Side-Chain Requirements for a Nanobody Against a Peptococcus RelE/ParE Toxin

A surface that mixes charged and hydrophobic side chains sets a binder two tasks: to cover the nonpolar groups, and to leave the charges among them either solvated or suitably paired. The site considered here, on a type II toxin-antitoxin system RelE/ParE family toxin from Peptococcus, spreads such a mixture over helices, strands and loops. The binder is a 116-residue nanobody. All structures are predicted, and all binding outcomes are computed from them rather than measured.

Target sequence: METVLLDDNRQLAQFLKQQRVSQEVFLQRALVRYRDVVRLHPEKIKTVPGAKHKGAMIFEFKLPFEAYRSFRVAFVRQDRQLRIIFASHEIKKKEFTKALKKTALVD

Starting nanobody: QVQLVESGGGLVRTGGSLRLSCAASGSGVRLLVVKWYRQAPGLQREWIATILTDGEVKYASSVEGRFTGSRENEETVYLYLNNLEPEDTAVYYCEVWLFEDFRRYWGQGTQVTVSS

Backbone model:
Amino acid sequence: METVLLDDNRQLAQFLKQQRVSQEVFLQRALVRYRDVVRLHPEKIKTVPGAKHKGAMIFEFKLPFEAYRSFRVAFVRQDRQLRIIFASHEIKKKEFTKALKKTALVD
Amino acid sequence: QVQLVESGGGLVRTGGSLRLSCAASGSGVRLLVVKWYRQAPGLQREWIATILTDGEVKYASSVEGRFTGSRENEETVYLYLNNLEPEDTAVYYCEVWLFEDFRRYWGQGTQVTVSS
């Protein structure tokens, strides 16, 4: 099973602070969702077209977080490690992609 | 380009057995969920088994007890067909998602023919 971690970057840190969510809770929830999706519904993981992070393909999935909110989460993969680089309340894929592409995280 | 290859089909008599395999071309390409389907002439494709990433297998009622799915490793899965009947005659397909891009791929199929 892949190791999942949060990238050390300003965009992700600011998002978590704004959402009042600890890194530990966010990571735990993302891991559980990722494992469910990969095991049963891999079609729910999408590529972010036309975008790479330090040469790596960017993937994304929707993360139901609480009854009243959900996020989208972007990650890259290397070997058995999944690194979350970005997250947003924008659950519409086109708007999420647009927001991500405005950051320095995209090559 | 990644290609899926089903193999192991053939002609067998009623009561016989076959082992089908589904493997991606190119070493190091890893399979996530694998689903097996079959299609007899003039019919819709029928789901028969799903092999999950942890090796758990779910079966259609029509084949449960006779067919056994297994994951050999991250690159290859098998479907063992036992106690075959003429009604099992079909082209068998695997549908897989790949770990590397999370996209779905179909194989071209392998023919299974069961004679009386």

Residues are numbered sequentially along each chain, without an antibody numbering scheme. In the starting model, the nanobody's CDR1 and CDR2 loops lie against target V38, R39, L40 and P42, while CDR3 reaches target Y34, I45, F59, F75 and R77, among others. Each candidate is made by mutating the working design, meaning the best nanobody so far, and is compared with it.

(1) F102Y yields a binder predicted to grip the target more firmly than the starting design. The CDR3 ring still lies among target Y34, I45, F59, F75 and R77, and its new hydroxyl allows hydrogen bonds to Y34 and R77. Tyrosine appears to suit a hydrophobic patch with polar groups at its edge, and the mutation is carried forward.

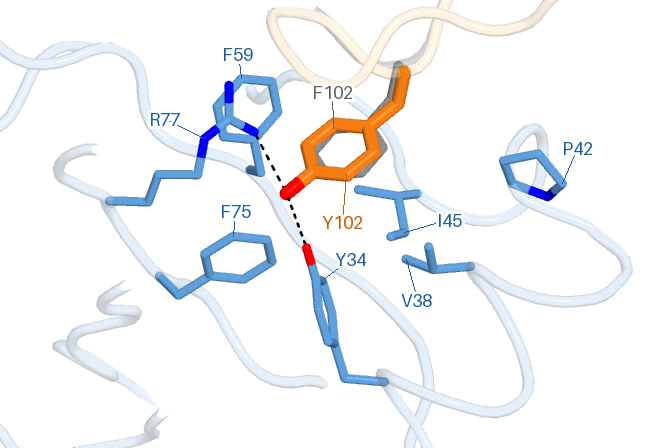
F102Y near target Y34, F59, F75 and R77, with the old side chain gray, the new one orange and target residues blue. Each close-up shows one of several predicted models, with close polar atoms joined by dashes; the description keeps to bonds found in a majority of the models.

(2) L32W: predicted binding deteriorates sharply versus the working design. Tryptophan in CDR1 rests on target V38 as leucine did, but binder E100 loses its backbone hydrogen bond to target R77. The bulky indole may disturb neighbouring CDR3 without gaining a partner, and L32 stays.

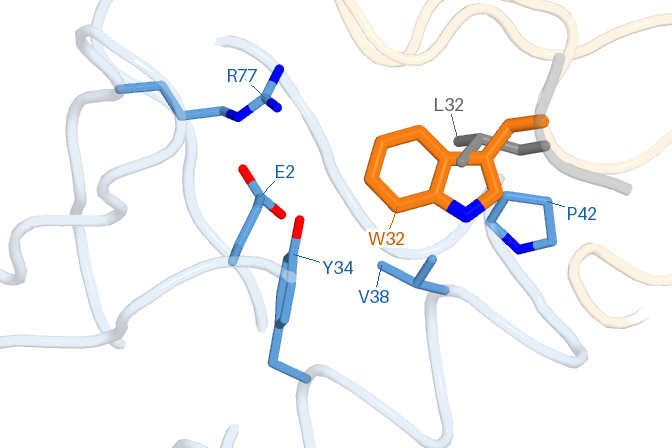
L32W beside target Y34, V38, P42 and R77.

(3) V33Y, when placed in the working design, shifts computed binding unfavorably. This CDR1 residue extends its contact from target P42 to L40, and binder T53 gains a hydrogen bond to the target V38 backbone. However, binder Y102 loses its hydrogen bond to target R77, and binder R30 brings a like charge near that arginine. These costs plausibly outweigh the gains, and the mutation is dropped.

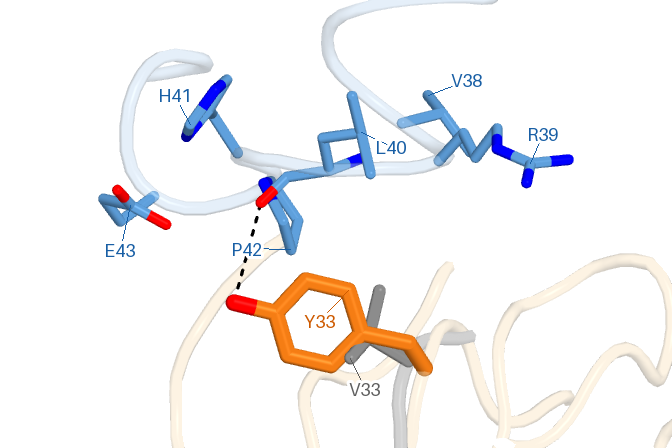
V33Y with target V38, L40 and P42.

(4) Once Y102V is made, the binder is expected to grip far more loosely than the working design does. No reliable bound arrangement emerges. Valine has neither the ring that lay among the target's hydrophobic residues nor the hydroxyl that reached target Y34 and R77, which probably explains the loss.

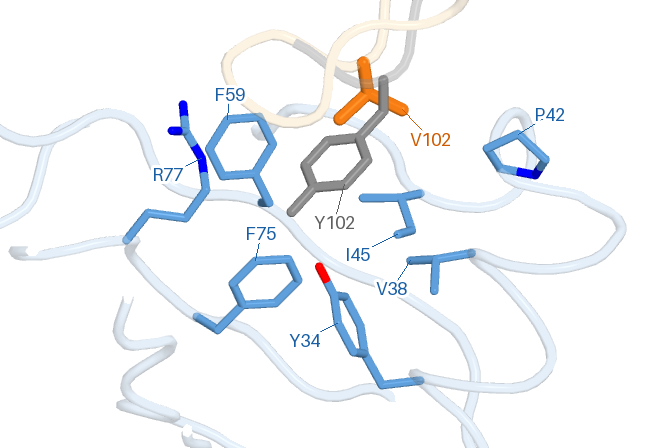
Y102V among target Y34, I45, F59, F75 and R77.

(5) Engineered into the working design, F99S/Y102D greatly loosens modelled binding. Binder F99 had rested against target R77 and made a backbone hydrogen bond to it, while Y102 occupied the hydrophobic patch. With both rings removed, the nanobody cannot be placed with confidence. A carboxylate would be costly to bury in that patch, but this candidate cannot separate the two mutations.

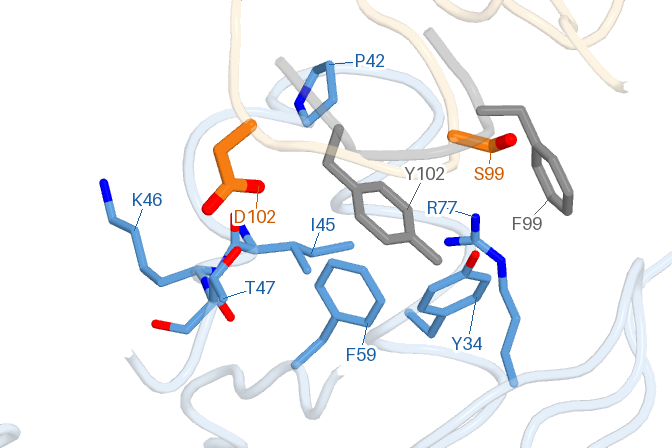
F99S/Y102D laid onto the earlier design's pose, near target Y34, I45, F59 and R77.

(6) T53E yields a binder predicted to hold the target about as firmly as the working design. The CDR2 glutamate keeps threonine's contact with target V38 and also lies against R39, though without forming a salt bridge. The added contact brings no evident benefit, so T53 remains.

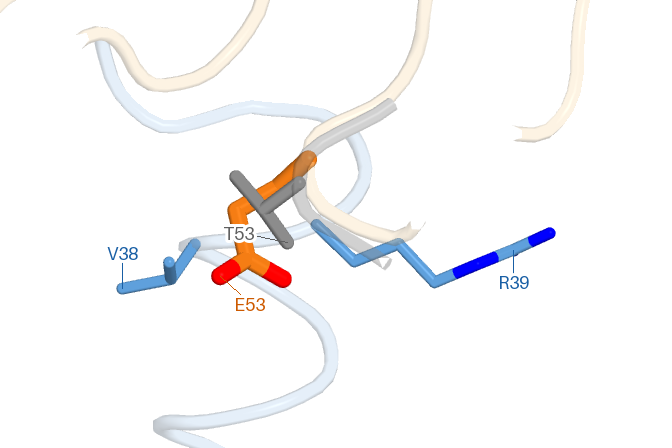
T53E beside target V38 and R39.

(7) Y102T: computed binding falls far below that of the working design. As with valine, the position of the nanobody becomes uncertain. Threonine has a hydroxyl, but it is presumably too short to reach tyrosine's hydrogen-bond partners or to cover target I45, F59 and F75.

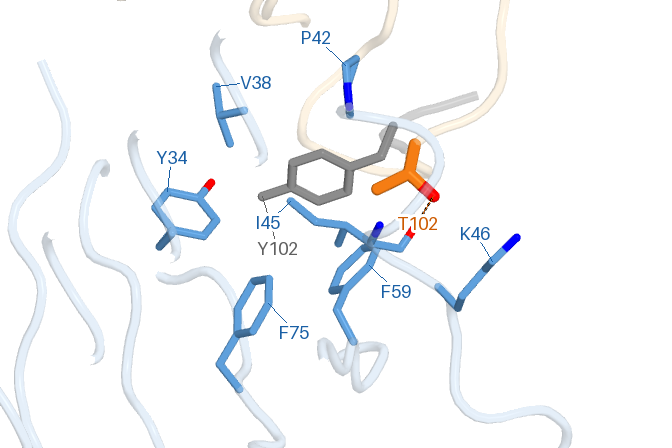
Y102T with target Y34, I45, F59 and F75.

(8) D101F, when placed in the working design, causes a large unfavorable shift in predicted binding. Both aspartate and phenylalanine only graze target F59 and R77, so the contacts do not explain the result. An effect on CDR3 conformation is possible, and D101 is retained.

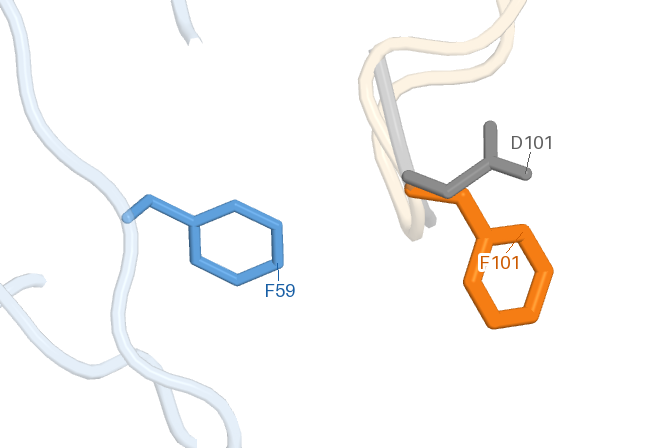
D101F near target F59.

(9) Once R30N is made, the binder is expected to grip about as tightly as before. The CDR1 arginine sat near the like charge of target R80, which asparagine merely brushes. That repulsion seems to cost little, perhaps because water screens it, and the working design keeps R30.

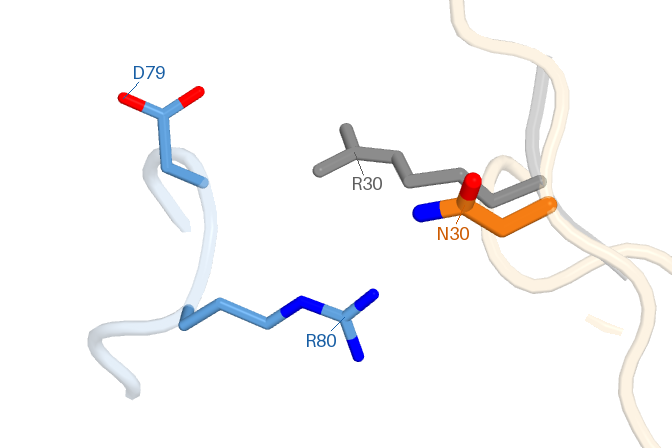
R30N beside target D79 and R80.

(10) Introduced together, the L32Y/V33G mutations roughly preserve modelled binding. Binder Y32 keeps the contact with target V38, adds P42, and hydrogen bonds to target Y34 and R77, while binder T53 gains a hydrogen bond to the V38 backbone. Glycine, however, gives up most of valine's contact with target P42. Gains and losses may cancel, and neither mutation is adopted.

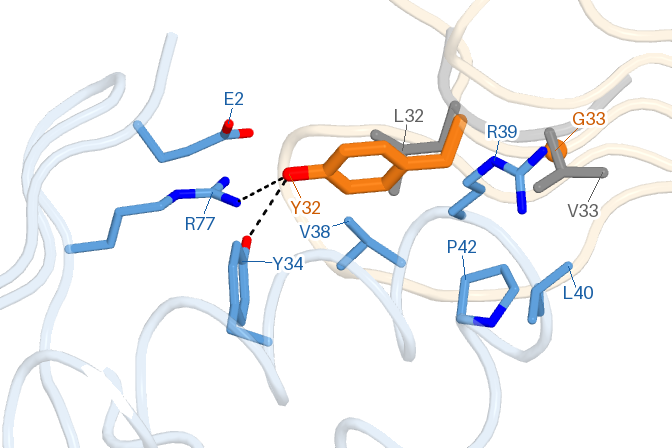
L32Y/V33G with target Y34, V38, P42 and R77.

(11) D101E yields a binder predicted to grip less firmly than the working design. The charge is unchanged and contact with target F59 and R77 remains marginal, but binder framework residue E74 loses its salt bridge to target R80. Since phenylalanine also fares poorly here, the short aspartate may help set the loop's shape.

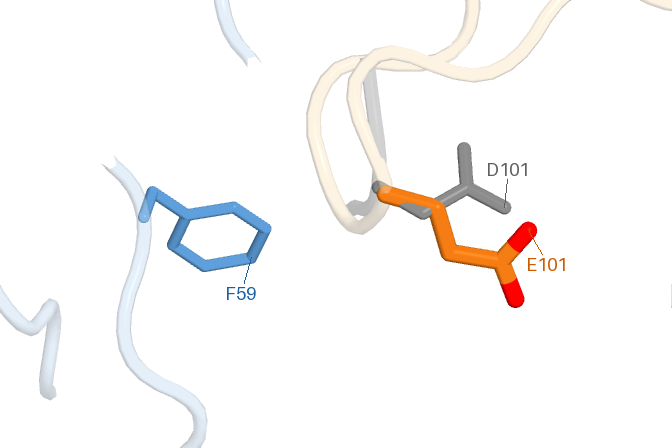
D101E near target F59.

(12) D54F/E100K: predicted binding improves over the working design. In CDR2, phenylalanine gives up aspartate's salt bridge to target R39 but still lies against that residue, as aromatic rings often do with arginine. In CDR3, lysine keeps the backbone hydrogen bond to target R77 despite the charge reversal. Binder L32 moves from target V38 to P42, and binder T53 gains a hydrogen bond to the V38 backbone. Neither mutation can be credited alone, and both are carried forward.

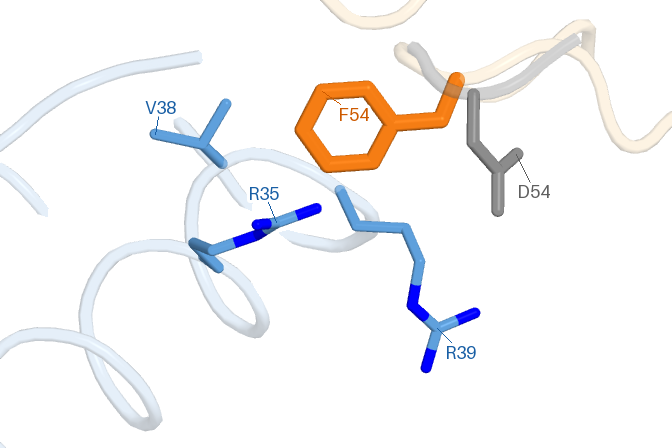
The D54F mutation with target R35, V38 and R39.

(13) W97D, when placed in this new working design, shifts computed binding strongly for the worse. The CDR3 tryptophan had covered target P42 and E43, and without it no dependable complex is predicted. Aspartate removes a broad nonpolar face and would put a negative charge near E43, either of which could contribute.

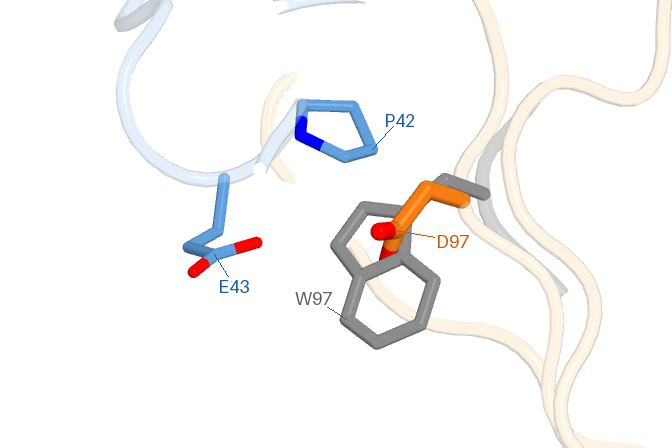
W97D laid onto the earlier design's pose, beside target P42 and E43.

(14) Once Y102I is made, the binder is expected to hold the target much more loosely. Tyrosine had hydrogen bonded to target Y34 and nestled against I45, F59 and F75, whereas the isoleucine candidate has no well-defined placement. Together with the valine and threonine results, this suggests that neither hydrophobicity nor a hydroxyl can replace the aromatic ring.

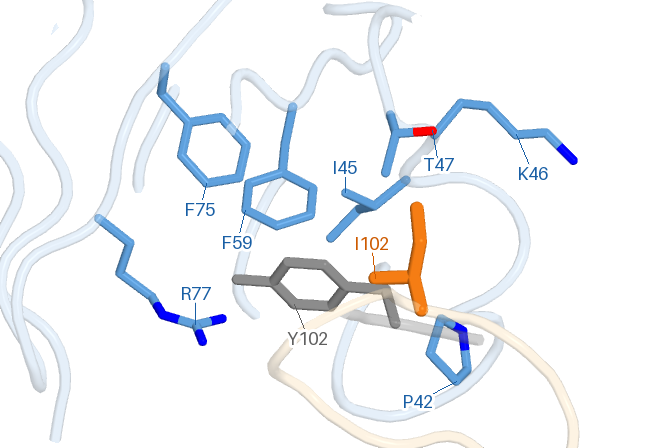
Y102I laid onto the earlier design's pose, near target I45, F59, F75 and R77.

(15) Engineered into the working design, the L52D mutation tightens predicted binding. Leucine touched only target L40, while aspartate keeps that contact and forms a salt bridge with R39. Binder T53 gains a backbone-to-backbone hydrogen bond with target R39, and binder F54 now reaches target R35. The acid plausibly restores the charge pairing given up at position 54 and seats CDR2 more closely on the helix. It is carried forward.

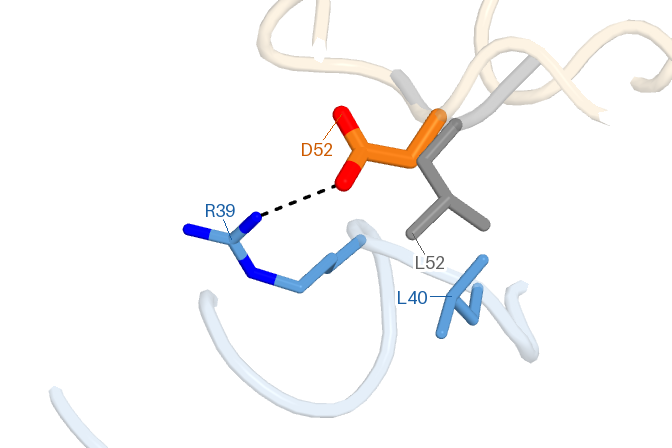
L52D beside target R39 and L40.

(16) E56W yields a binder predicted to grip far less firmly than the working design. The CDR2 glutamate only skimmed target R39, and tryptophan finds no consistent partner. Binder T53 loses its hydrogen bonds to the backbone of target V38 and R39, and binder F54 leaves target R35. The damage thus appears to spread through the loop, and E56 stays.

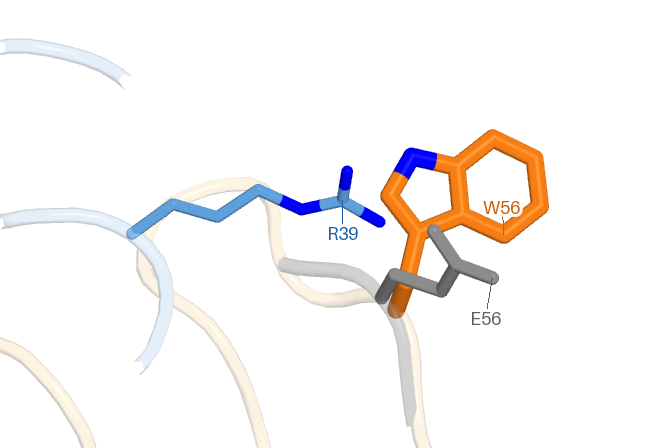
E56W near target R39.

The best design overall is L52D/D54F/E100K/F102Y. It is predicted to bind far better than the starting nanobody, and its interface is modelled with confidence.

Final nanobody: QVQLVESGGGLVRTGGSLRLSCAASGSGVRLLVVKWYRQAPGLQREWIATIDTFGEVKYASSVEGRFTGSRENEETVYLYLNNLEPEDTAVYYCEVWLFKDYRRYWGQGTQVTVSS

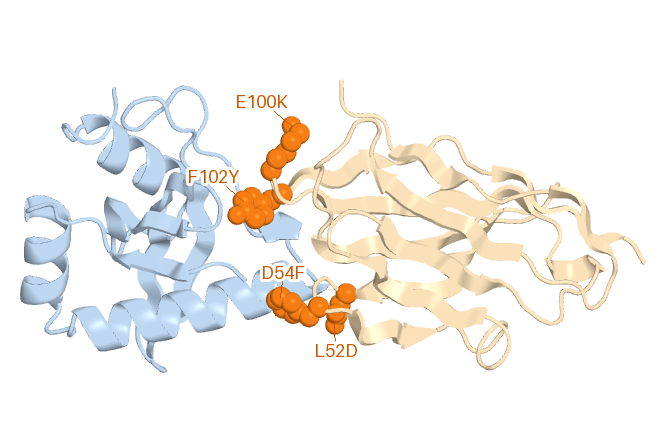
The final complex, with the target pale blue, the binder pale orange and side chains that differ from the start as orange spheres.

The predictions favor a binder with an aromatic CDR3. Position 102 is best served by tyrosine, whose ring meets target I45, F59 and F75 while it hydrogen bonds to Y34 and R77. Binder W97 covers target P42, and F99 and K100 make backbone hydrogen bonds to target R77. In CDR2, the favored arrangement surrounds target R39 with an aspartate at 52, hydrogen bonds from T53 to the helix backbone, and a phenylalanine at 54, although the last was introduced only together with K100. Modest aliphatic side chains at binder 32 and 33 against target P42, and a salt bridge from binder E74 to target R80, support these contacts.

The predictions disfavor small or branched replacements at binder 102, aspartate at 97, tryptophan at 32 or 56, and tyrosine at 33. They also favor keeping binder D101 and E56, where every replacement tried weakens modelled binding even though these residues make little direct contact with the target.